# Substitutions at a minibinder interface with shikimate kinase

The starting design is a 66-residue helical minibinder that lays its first helix across the surface of shikimate kinase, with its fourth helix and the preceding loop forming a smaller contact alongside. All structures and binding outcomes here are computed predictions, with no affinity measurements behind them.

Target sequence: MNLVLIGMPGCGKSTIGKILSKELNMKFYDADKYLEDRNNMKISDMFKRGEEFFRNLESAALKELSFEENSVIATGGGAVTREKNILCLKKKGKIVFINRPPEKIMEDVDIENRPLLEHGKSRILKLYEERYKLYINYCDYQVLNDGSIDRVVLSIKKYLEGEGI

Starting design: SERLLQLRLKAYTAFAYLPQIGELPEESKKFPPKVREVLEEAAEKLKAKNKSLPDFPEKIKKAAEQ

Predicted complex (target, then binder):
Amino acid sequence: MNLVLIGMPGCGKSTIGKILSKELNMKFYDADKYLEDRNNMKISDMFKRGEEFFRNLESAALKELSFEENSVIATGGGAVTREKNILCLKKKGKIVFINRPPEKIMEDVDIENRPLLEHGKSRILKLYEERYKLYINYCDYQVLNDGSIDRVVLSIKKYLEGEGI
Amino acid sequence: SERLLQLRLKAYTAFAYLPQIGELPEESKKFPPKVREVLEEAAEKLKAKNKSLPDFPEKIKKAAEQ
Repeated sequence: MNLVLIGMPGCGKSTIGKILSKELNMKFYDADKYLEDRNNMKISDMFKRGEEFFRNLESAALKELSFEENSVIATGGGAVTREKNILCLKKKGKIVFINRPPEKIMEDVDIENRPLLEHGKSRILKLYEERYKLYINYCDYQVLNDGSIDRVVLSIKKYLEGEGI
Repeated sequence: SERLLQLRLKAYTAFAYLPQIGELPEESKKFPPKVREVLEEAAEKLKAKNKSLPDFPEKIKKAAEQ
């Protein structure tokens, strides 16, 4: 059985996923890193060839990861834009939506990328408006991440225990 | 506009807390009436133990643009 983390860019998938993998004695995969290693190419370079090119490579990588066992898989924020990615991951996995309030995501952007503040804010709101329905409809469990990482980890562990995992 | 972006940001944040907290923050009383109405509807529907409200960020956006 796998644990699959979905959610907005900046919602904490990689950080929370690494902690969970250690505490649950599971392997950890960052799907974006796996995708880059698999193709020996940066995601930014994949996008230069077009978003469809990137999405095709992303889907292939997620299908490969869906065959893993006892693994935490942190997905890219746009993995949910193709239903087939979710369907393959659900076969041996539980999908957890890490719901971080957009204001909290923006706080991290403001600290790290001040020159991009106005574009970053507008982009985050646009992605949230477009993708929230996908995250919430596809997930098996939703958890709020308002900054308390320990609470998020405990909530997910409690959910998994209730599922007999 | 910056004012509209801030309103959407605050409203989506209030919406994101509803499944966990079960109620709107005091700040929401200062939202425009149409936005407040959508958020109050969301809170009421979540009391009926629906898992999700997938179309509500879009409803909030439309209300804020009014």

In the first helix, binder Leu5, Leu9 and Tyr12 gather around target Leu125, and Thr13 hydrogen bonds to the backbone of target Glu103. Further along, binder Phe15 meets target Tyr132, while Ala16, Tyr17 and Gln20 cover target Pro101 and Leu144. Binder Glu2, Arg8 and Lys10 form salt bridges with target Lys121, Glu129 and Glu103, respectively. At the smaller contact, binder Pro54, Pro57 and Lys61 lie against the target surface from Tyr128 to Asn137.

Each variant is compared with the parent sequence, meaning the best design up to that point. Throughout, residues numbered up to 66 belong to the binder, and those from 99 upward to the target.

## Glu129 and the first helix

K61R is predicted to improve binding. Lys61, in the fourth helix, rests against target Glu129, whereas arginine keeps that contact and adds a salt bridge. Its longer reach and broad guanidinium group probably suit the carboxylate better, although binder Tyr12 loses its own hydrogen bond to Glu129. This variant becomes the parent sequence.

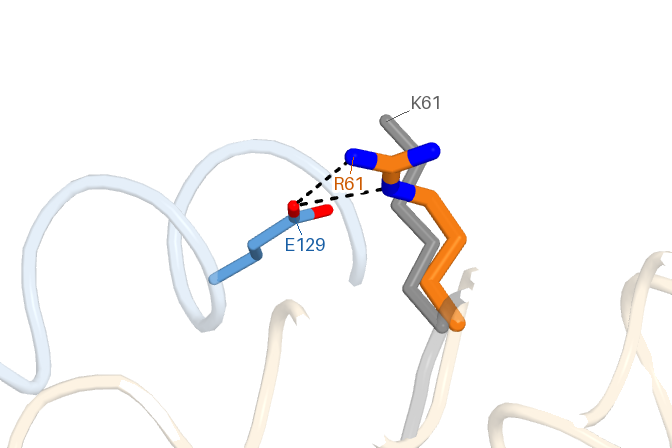
K61R beside target Glu129, with the old side chain in gray, the new one in orange and the target in blue. These views use one predicted model apiece and draw its polar contacts as dashes; the description keeps to bonds found in a majority of the models.

The pair L5P and R8A is strongly disfavored by the calculation. Pro5 touches target Lys121 in place of leucine's contacts with Ser122 and Leu125, and Ala8 stays against Leu125 but cannot bridge to Glu129. Proline lacks the amide hydrogen that a helix uses for backbone bonding, so distortion of the first helix is a plausible cause, though the two effects are not separated.

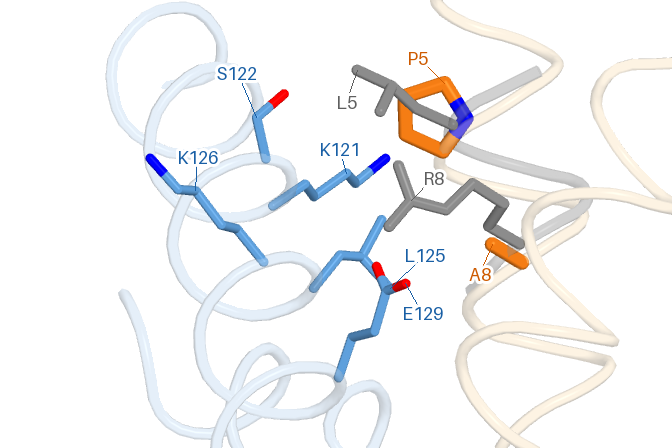
L5P and R8A with target Lys121, Ser122, Leu125 and Glu129.

Combining T13H, P19T and E58K gives a much weaker predicted binder. In the parent sequence, Thr13 fits against target Pro101 and Glu103, Pro19 touches Gln142, and Glu58 lies near the like-charged Glu129. The variant cannot be placed reliably on the target, so its contacts are unknown. Histidine may be too bulky for the threonine site, but any of the substitutions could be responsible.

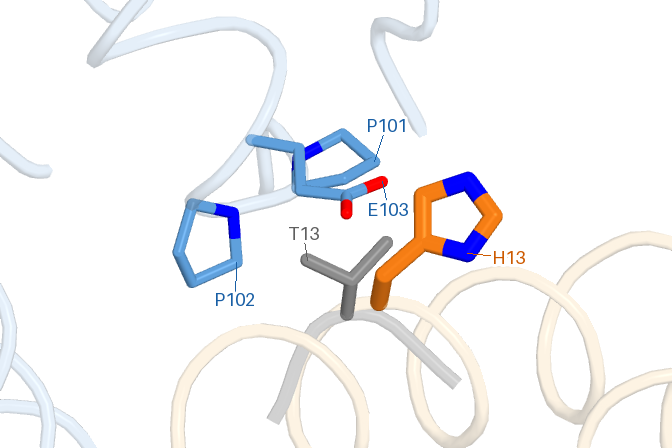
T13H near target Pro101, Pro102 and Glu103, with the variant superimposed on the parent's pose.

L9N with K10A ranks lower. Leu9 lies among target Pro102, Glu103, Met106, Lys121 and Leu125; asparagine gains a hydrogen bond to the Glu103 backbone but loses Pro102 and Lys121. Ala10 gives up the salt bridge to Glu103. A polar amide is probably a poor replacement in this largely nonpolar site, and the lost charge may also contribute.

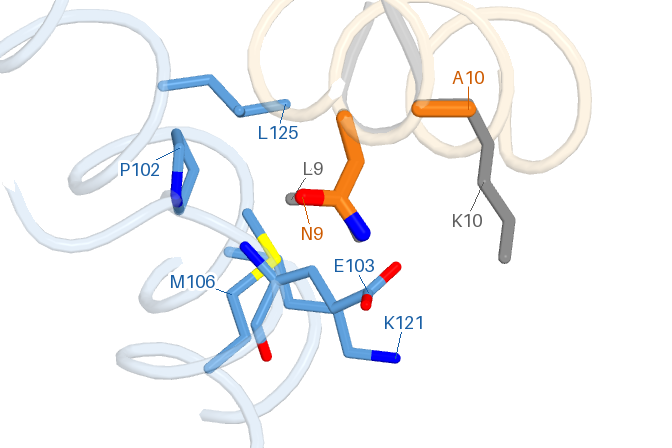
L9N and K10A with target Pro102, Glu103, Met106, Lys121 and Leu125.

## The loops and the length of the first helix

P54N is predicted to be deleterious. Both proline and asparagine at this loop position touch target Lys133, so the local contacts offer little explanation. Proline restricts the backbone and may help hold the loop in shape ahead of the fourth helix.

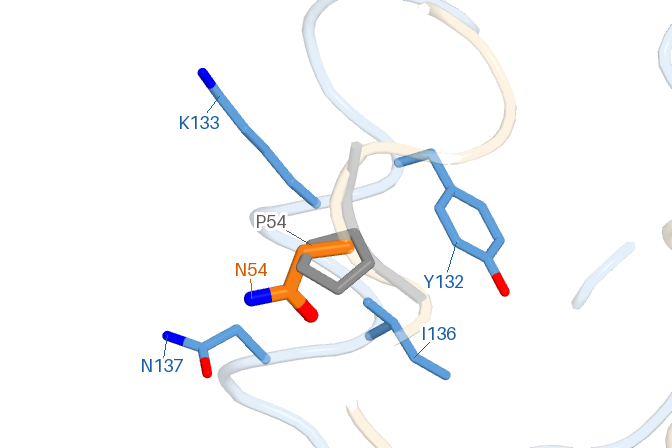
P54N near target Tyr132, Lys133, Ile136 and Asn137.

The calculation disfavors T13Y together with E58N. Tyr13 keeps target Pro101 and reaches Lys104, but loses threonine's contact with Glu103, including the backbone hydrogen bond. Asn58 removes a negative charge beside target Glu129 and bonds to its backbone. Since that change looks chemically helpful, the large ring at position 13 is the likelier liability, though it is not tested alone.

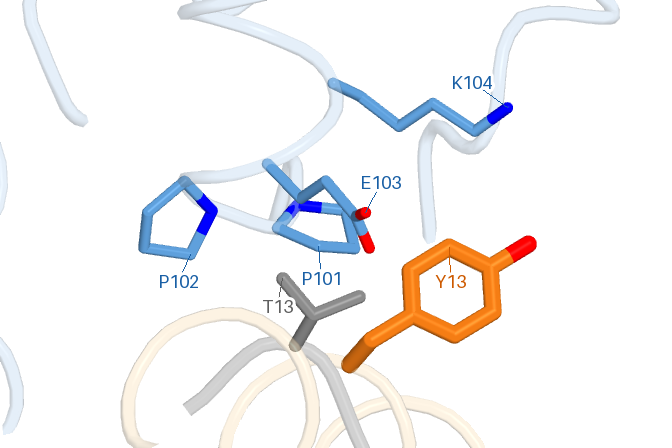
T13Y with target Pro101, Pro102, Glu103 and Lys104.

A variant carrying F15W and L53V is expected to be a weaker binder. Phe15 lies against target Tyr132, and tryptophan replaces that packing with a hydrogen bond. Position 53, in the loop, only grazes Tyr132 as either leucine or valine. The larger ring may fit less well, or the shorter valine may support the loop less effectively.

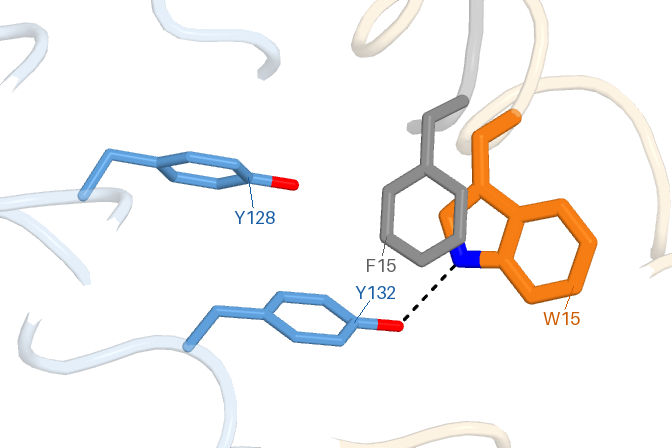
F15W beside target Tyr128 and Tyr132.

E23K is predicted to be neutral, and the parent sequence is retained. Neither side chain at this loop position makes a lasting contact with the target. Elsewhere, binder Tyr12 regains Glu129, Leu5 loses Ser122, and Gln6 and Leu9 lose Lys121. Similar shifts appear in several lower-ranking variants, so they are probably not what decides those outcomes.

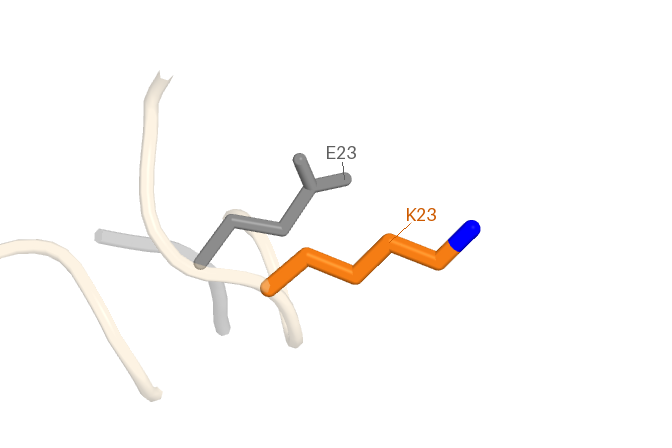
E23K, with no target residue close enough to be drawn.

On its own, T13K is predicted to impair binding. Lysine forms a salt bridge with target Glu103, but gives up threonine's packing against Pro101 and its hydrogen bond to the Glu103 backbone. It also brings a positive charge close to target Lys104. Taken with the histidine and tyrosine variants, this suggests that the site suits a short side chain able to bond to the backbone.

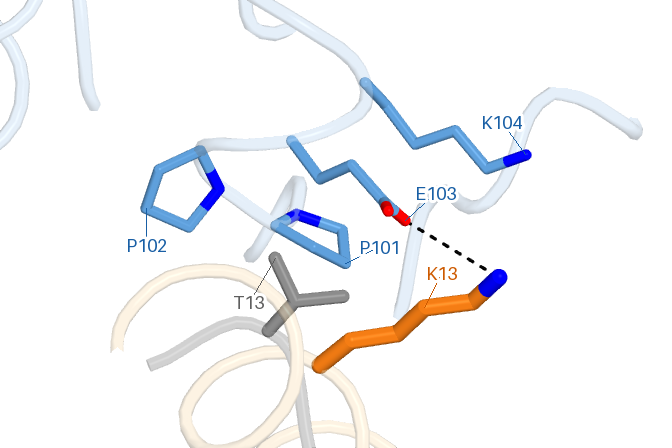
T13K with target Pro101, Pro102, Glu103 and Lys104.

L5A combined with R61Q ranks below the parent sequence. Alanine retains only a marginal contact with target Leu125, where leucine covers both Leu125 and Ser122. Gln61 still touches Glu129 but has no charge for a salt bridge. Either loss could account for the result, and the second agrees with the earlier preference for arginine.

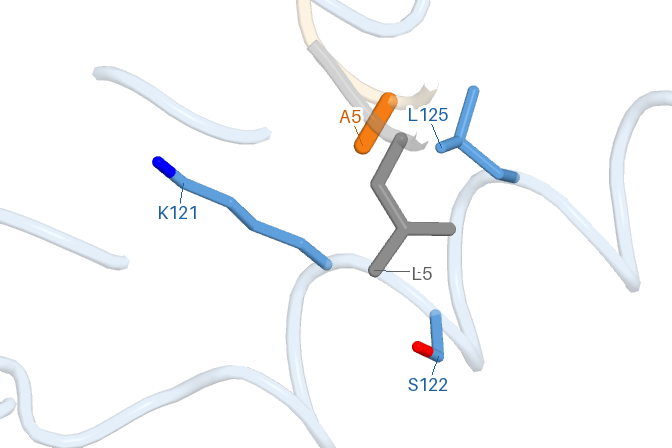
L5A near target Lys121, Ser122 and Leu125.

## The margins of the interface and Tyr132

S52N with F56Y is favored by the calculation. Ser52, in the loop, rests against target Ile136, while asparagine only brushes Ile136 and Asn137. Position 56, in the fourth helix, has no persistent target contact before or after. Binder Tyr12 recovers its hydrogen bond to Glu129, and Glu58 is no longer close to that like charge. The substituted residues' own contacts do not explain the gain, which may be indirect. Both substitutions are carried into the new parent sequence.

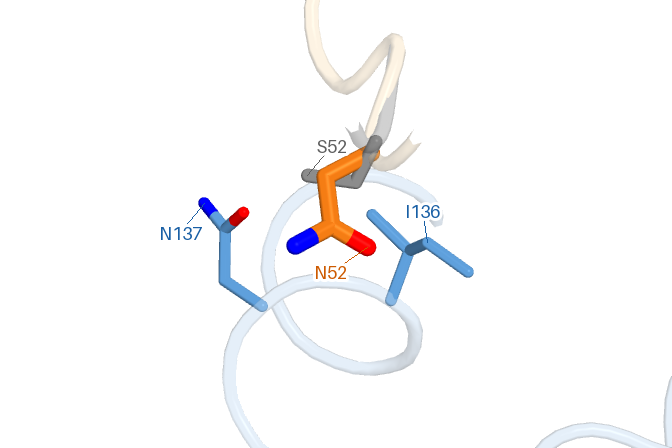
S52N beside target Ile136 and Asn137.

R8L and E26P together leave the ranking essentially unchanged and are not adopted. Leu8 gives up arginine's salt bridge to target Glu129 and touches Leu125 only lightly, and binder Tyr12 loses its hydrogen bond to Glu129. Position 26, in the second helix, stays clear of the target. The Arg8 salt bridge therefore appears dispensable, perhaps because Arg61 already pairs with the same carboxylate.

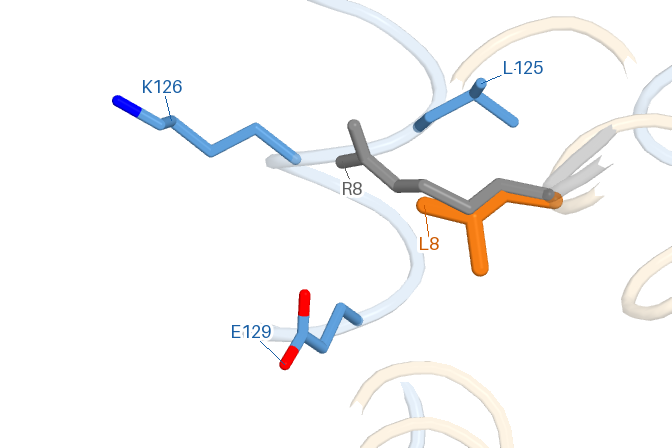
R8L with target Leu125, Lys126 and Glu129.

A16S also ranks about level with the parent sequence, which stays in place. Serine keeps alanine's contact with target Pro101 and adds a hydrogen bond from its backbone to Asn99. Binder Ile21 also comes against Leu144. These contacts bring no predicted advantage, and either small side chain seems acceptable here.

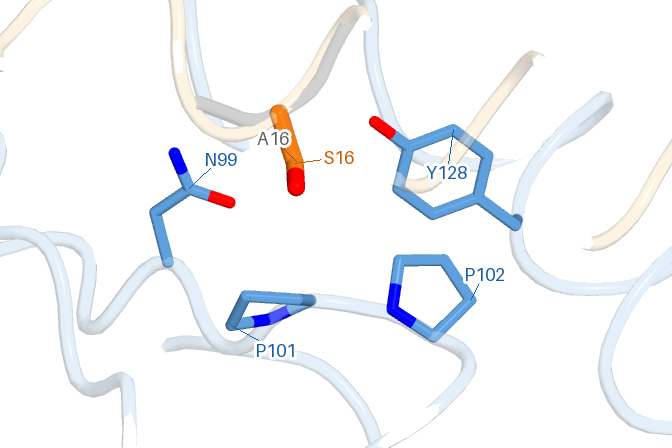
A16S with target Asn99, Pro101, Pro102 and Tyr128.

F15V paired with P54D is predicted to impair binding severely. Valine scarcely reaches target Tyr132, against which phenylalanine packs. Asp54 keeps proline's contacts with Lys133 and Asn137 and even adds a hydrogen bond to Asn137. Lost aromatic packing and a looser loop could both contribute, consistent with the earlier variants at these positions.

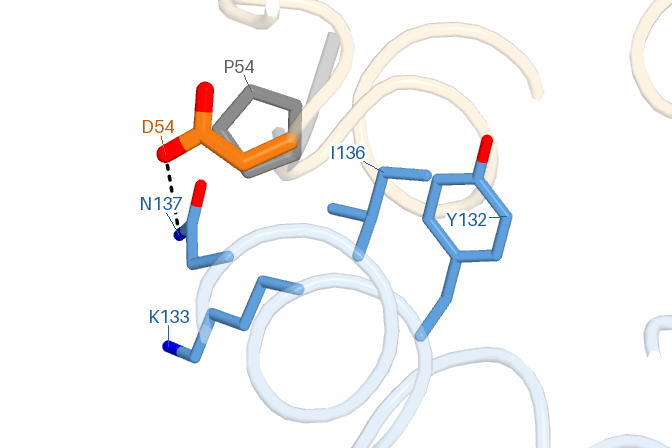
P54D with target Tyr132, Lys133, Ile136 and Asn137.

The variant with R8P and L53F ranks far lower. Pro8 loses arginine's contacts with target Leu125 and Glu129, and binder Tyr12 also disengages from Glu129. Phe53 skims Ile136 and Asn137 as well as Tyr132, without firm packing. Because the leucine variant sheds the same salt bridge at no evident cost, proline within the helix is a likelier cause, although crowding by Phe53 cannot be excluded.

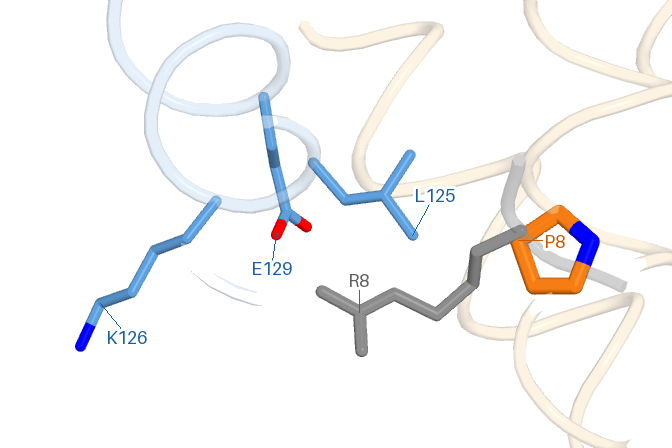
R8P near target Leu125, Lys126 and Glu129.

## The Leu125 patch and its charged surroundings

The combination of L5I, Q6E and Y17R is predicted to be neutral and is not carried forward. Ile5 keeps target Leu125 and exchanges Ser122 for Lys121. Glu6 turns a hydrogen bond with Lys121 into a salt bridge, but binder Glu2 loses its bridge to that lysine. Arg17 keeps Leu144 and pairs with Asp146, while losing Pro101 and approaching the like-charged Lys104. The gains and losses may simply offset one another.

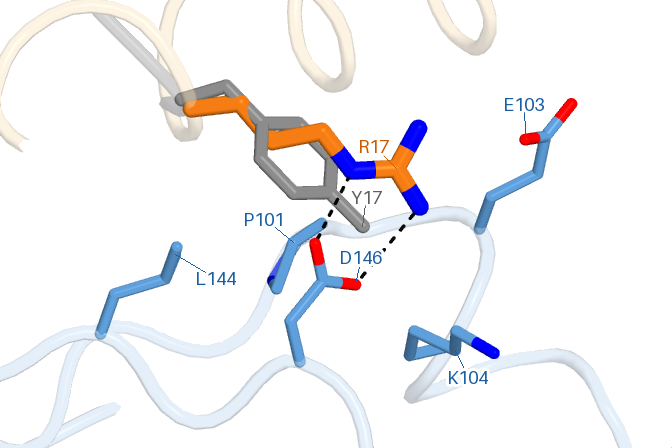
Y17R with target Pro101, Lys104, Leu144 and Asp146.

With L5I, L9M and K10R, predicted binding is again about the same, and the parent sequence stands. Ile5 touches target Lys121 and Leu125, and Met9 preserves leucine's contacts with Pro102, Glu103, Met106 and Leu125 while adding Lys121. Arg10 makes only a glancing contact with Glu103, without lysine's salt bridge. Binder Thr13 still hydrogen bonds to Glu103, though no longer to its backbone. The patch appears to accept other nonpolar side chains of similar size.

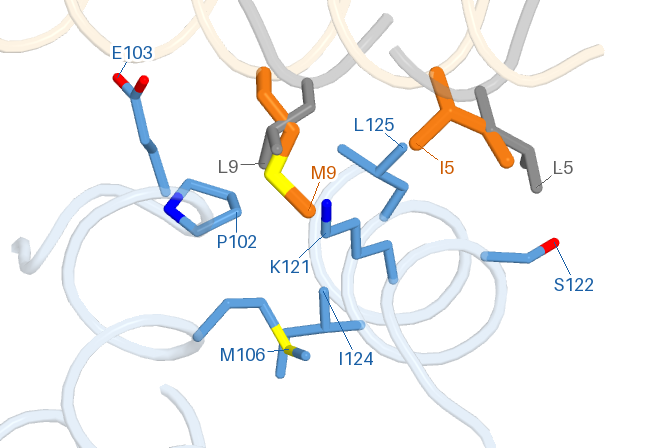
L9M and L5I with target Pro102, Glu103, Met106, Lys121, Ser122 and Leu125.

R8L, E26P and N50E together are predicted to be beneficial, and all three are kept. Leu8 lightly touches target Leu125 and Glu129 without a salt bridge, while Pro26 and the loop residue Glu50, like their predecessors, have no stable target contact. Elsewhere, binder Phe15 gains Tyr128, Gln20 hydrogen bonds to the Leu144 backbone and Ile21 packs against Leu144, although Pro54 loses Lys133. Since R8L with E26P is neutral on the same parent, N50E makes the difference in this combination. Its effect is presumably indirect, and no contact of its own explains it.

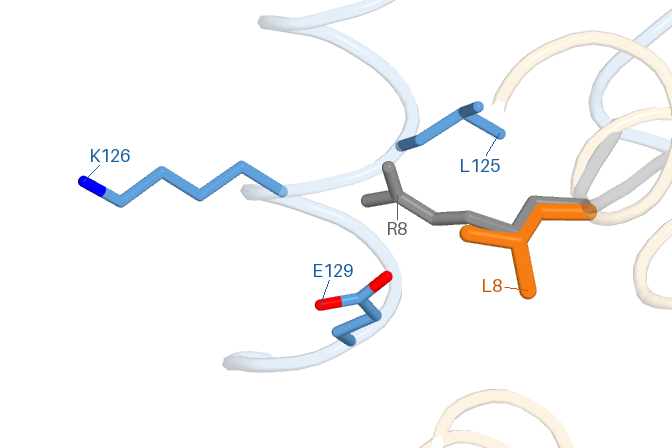
R8L near target Leu125, Lys126 and Glu129.

## The final design and the target's preferences

This last variant is the best overall. It carries R8L, E26P, N50E, S52N, F56Y and K61R, ranks far above the starting design, and has a confidently modelled interface.

Final design: SERLLQLLLKAYTAFAYLPQIGELPPESKKFPPKVREVLEEAAEKLKAKEKNLPDYPEKIRKAAEQ

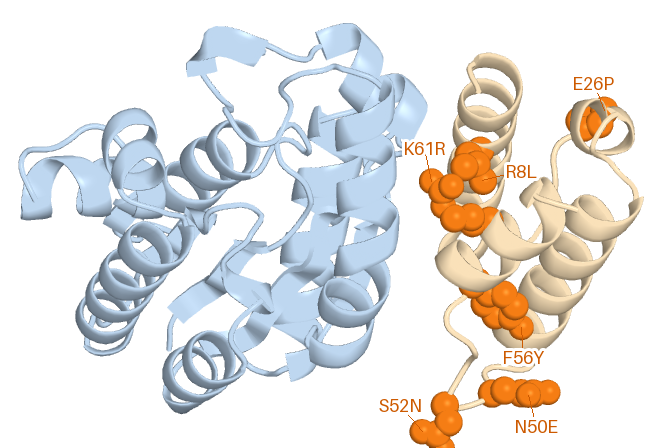
The final complex, with the target in pale blue, the binder in pale orange and the side chains that differ from the start as orange spheres.

The predictions favor an unbroken first helix with sizeable nonpolar residues at binder positions 5 and 9, covering target Leu125 and Pro102. Leucine serves at both, and isoleucine at 5 with methionine at 9 is tolerated. Position 13 is best left as threonine, bonded to the backbone of target Glu103. Phenylalanine at 15 suits target Tyr128 and Tyr132, and a small residue at 16 suits Pro101. Binder Tyr12 spans Leu125, Tyr128 and Glu129, while Tyr17, Gln20 and Ile21 cover Leu144; of these, only Tyr17 is varied.

At the smaller contact, the calculation favors arginine at 61 opposite target Glu129 and proline at 54 in the loop. The untested binder residues Asp55 and Pro57 complete this contact, respectively pairing with Lys133 and lying against Tyr128 and Tyr132. The salt bridges from positions 8 and 10 appear replaceable, and substitutions with little or no direct contact, as at 50, 52 and 56, can still improve the prediction.

The changes to avoid, judged mostly from combined substitutions, are proline at 5 or 8, alanine at 5, a polar residue at 9, a long or bulky residue at 13, and replacement of Phe15, Pro54 or Arg61. In these predictions, an added hydrogen bond or salt bridge does not yield a higher rank when it comes at the expense of close packing.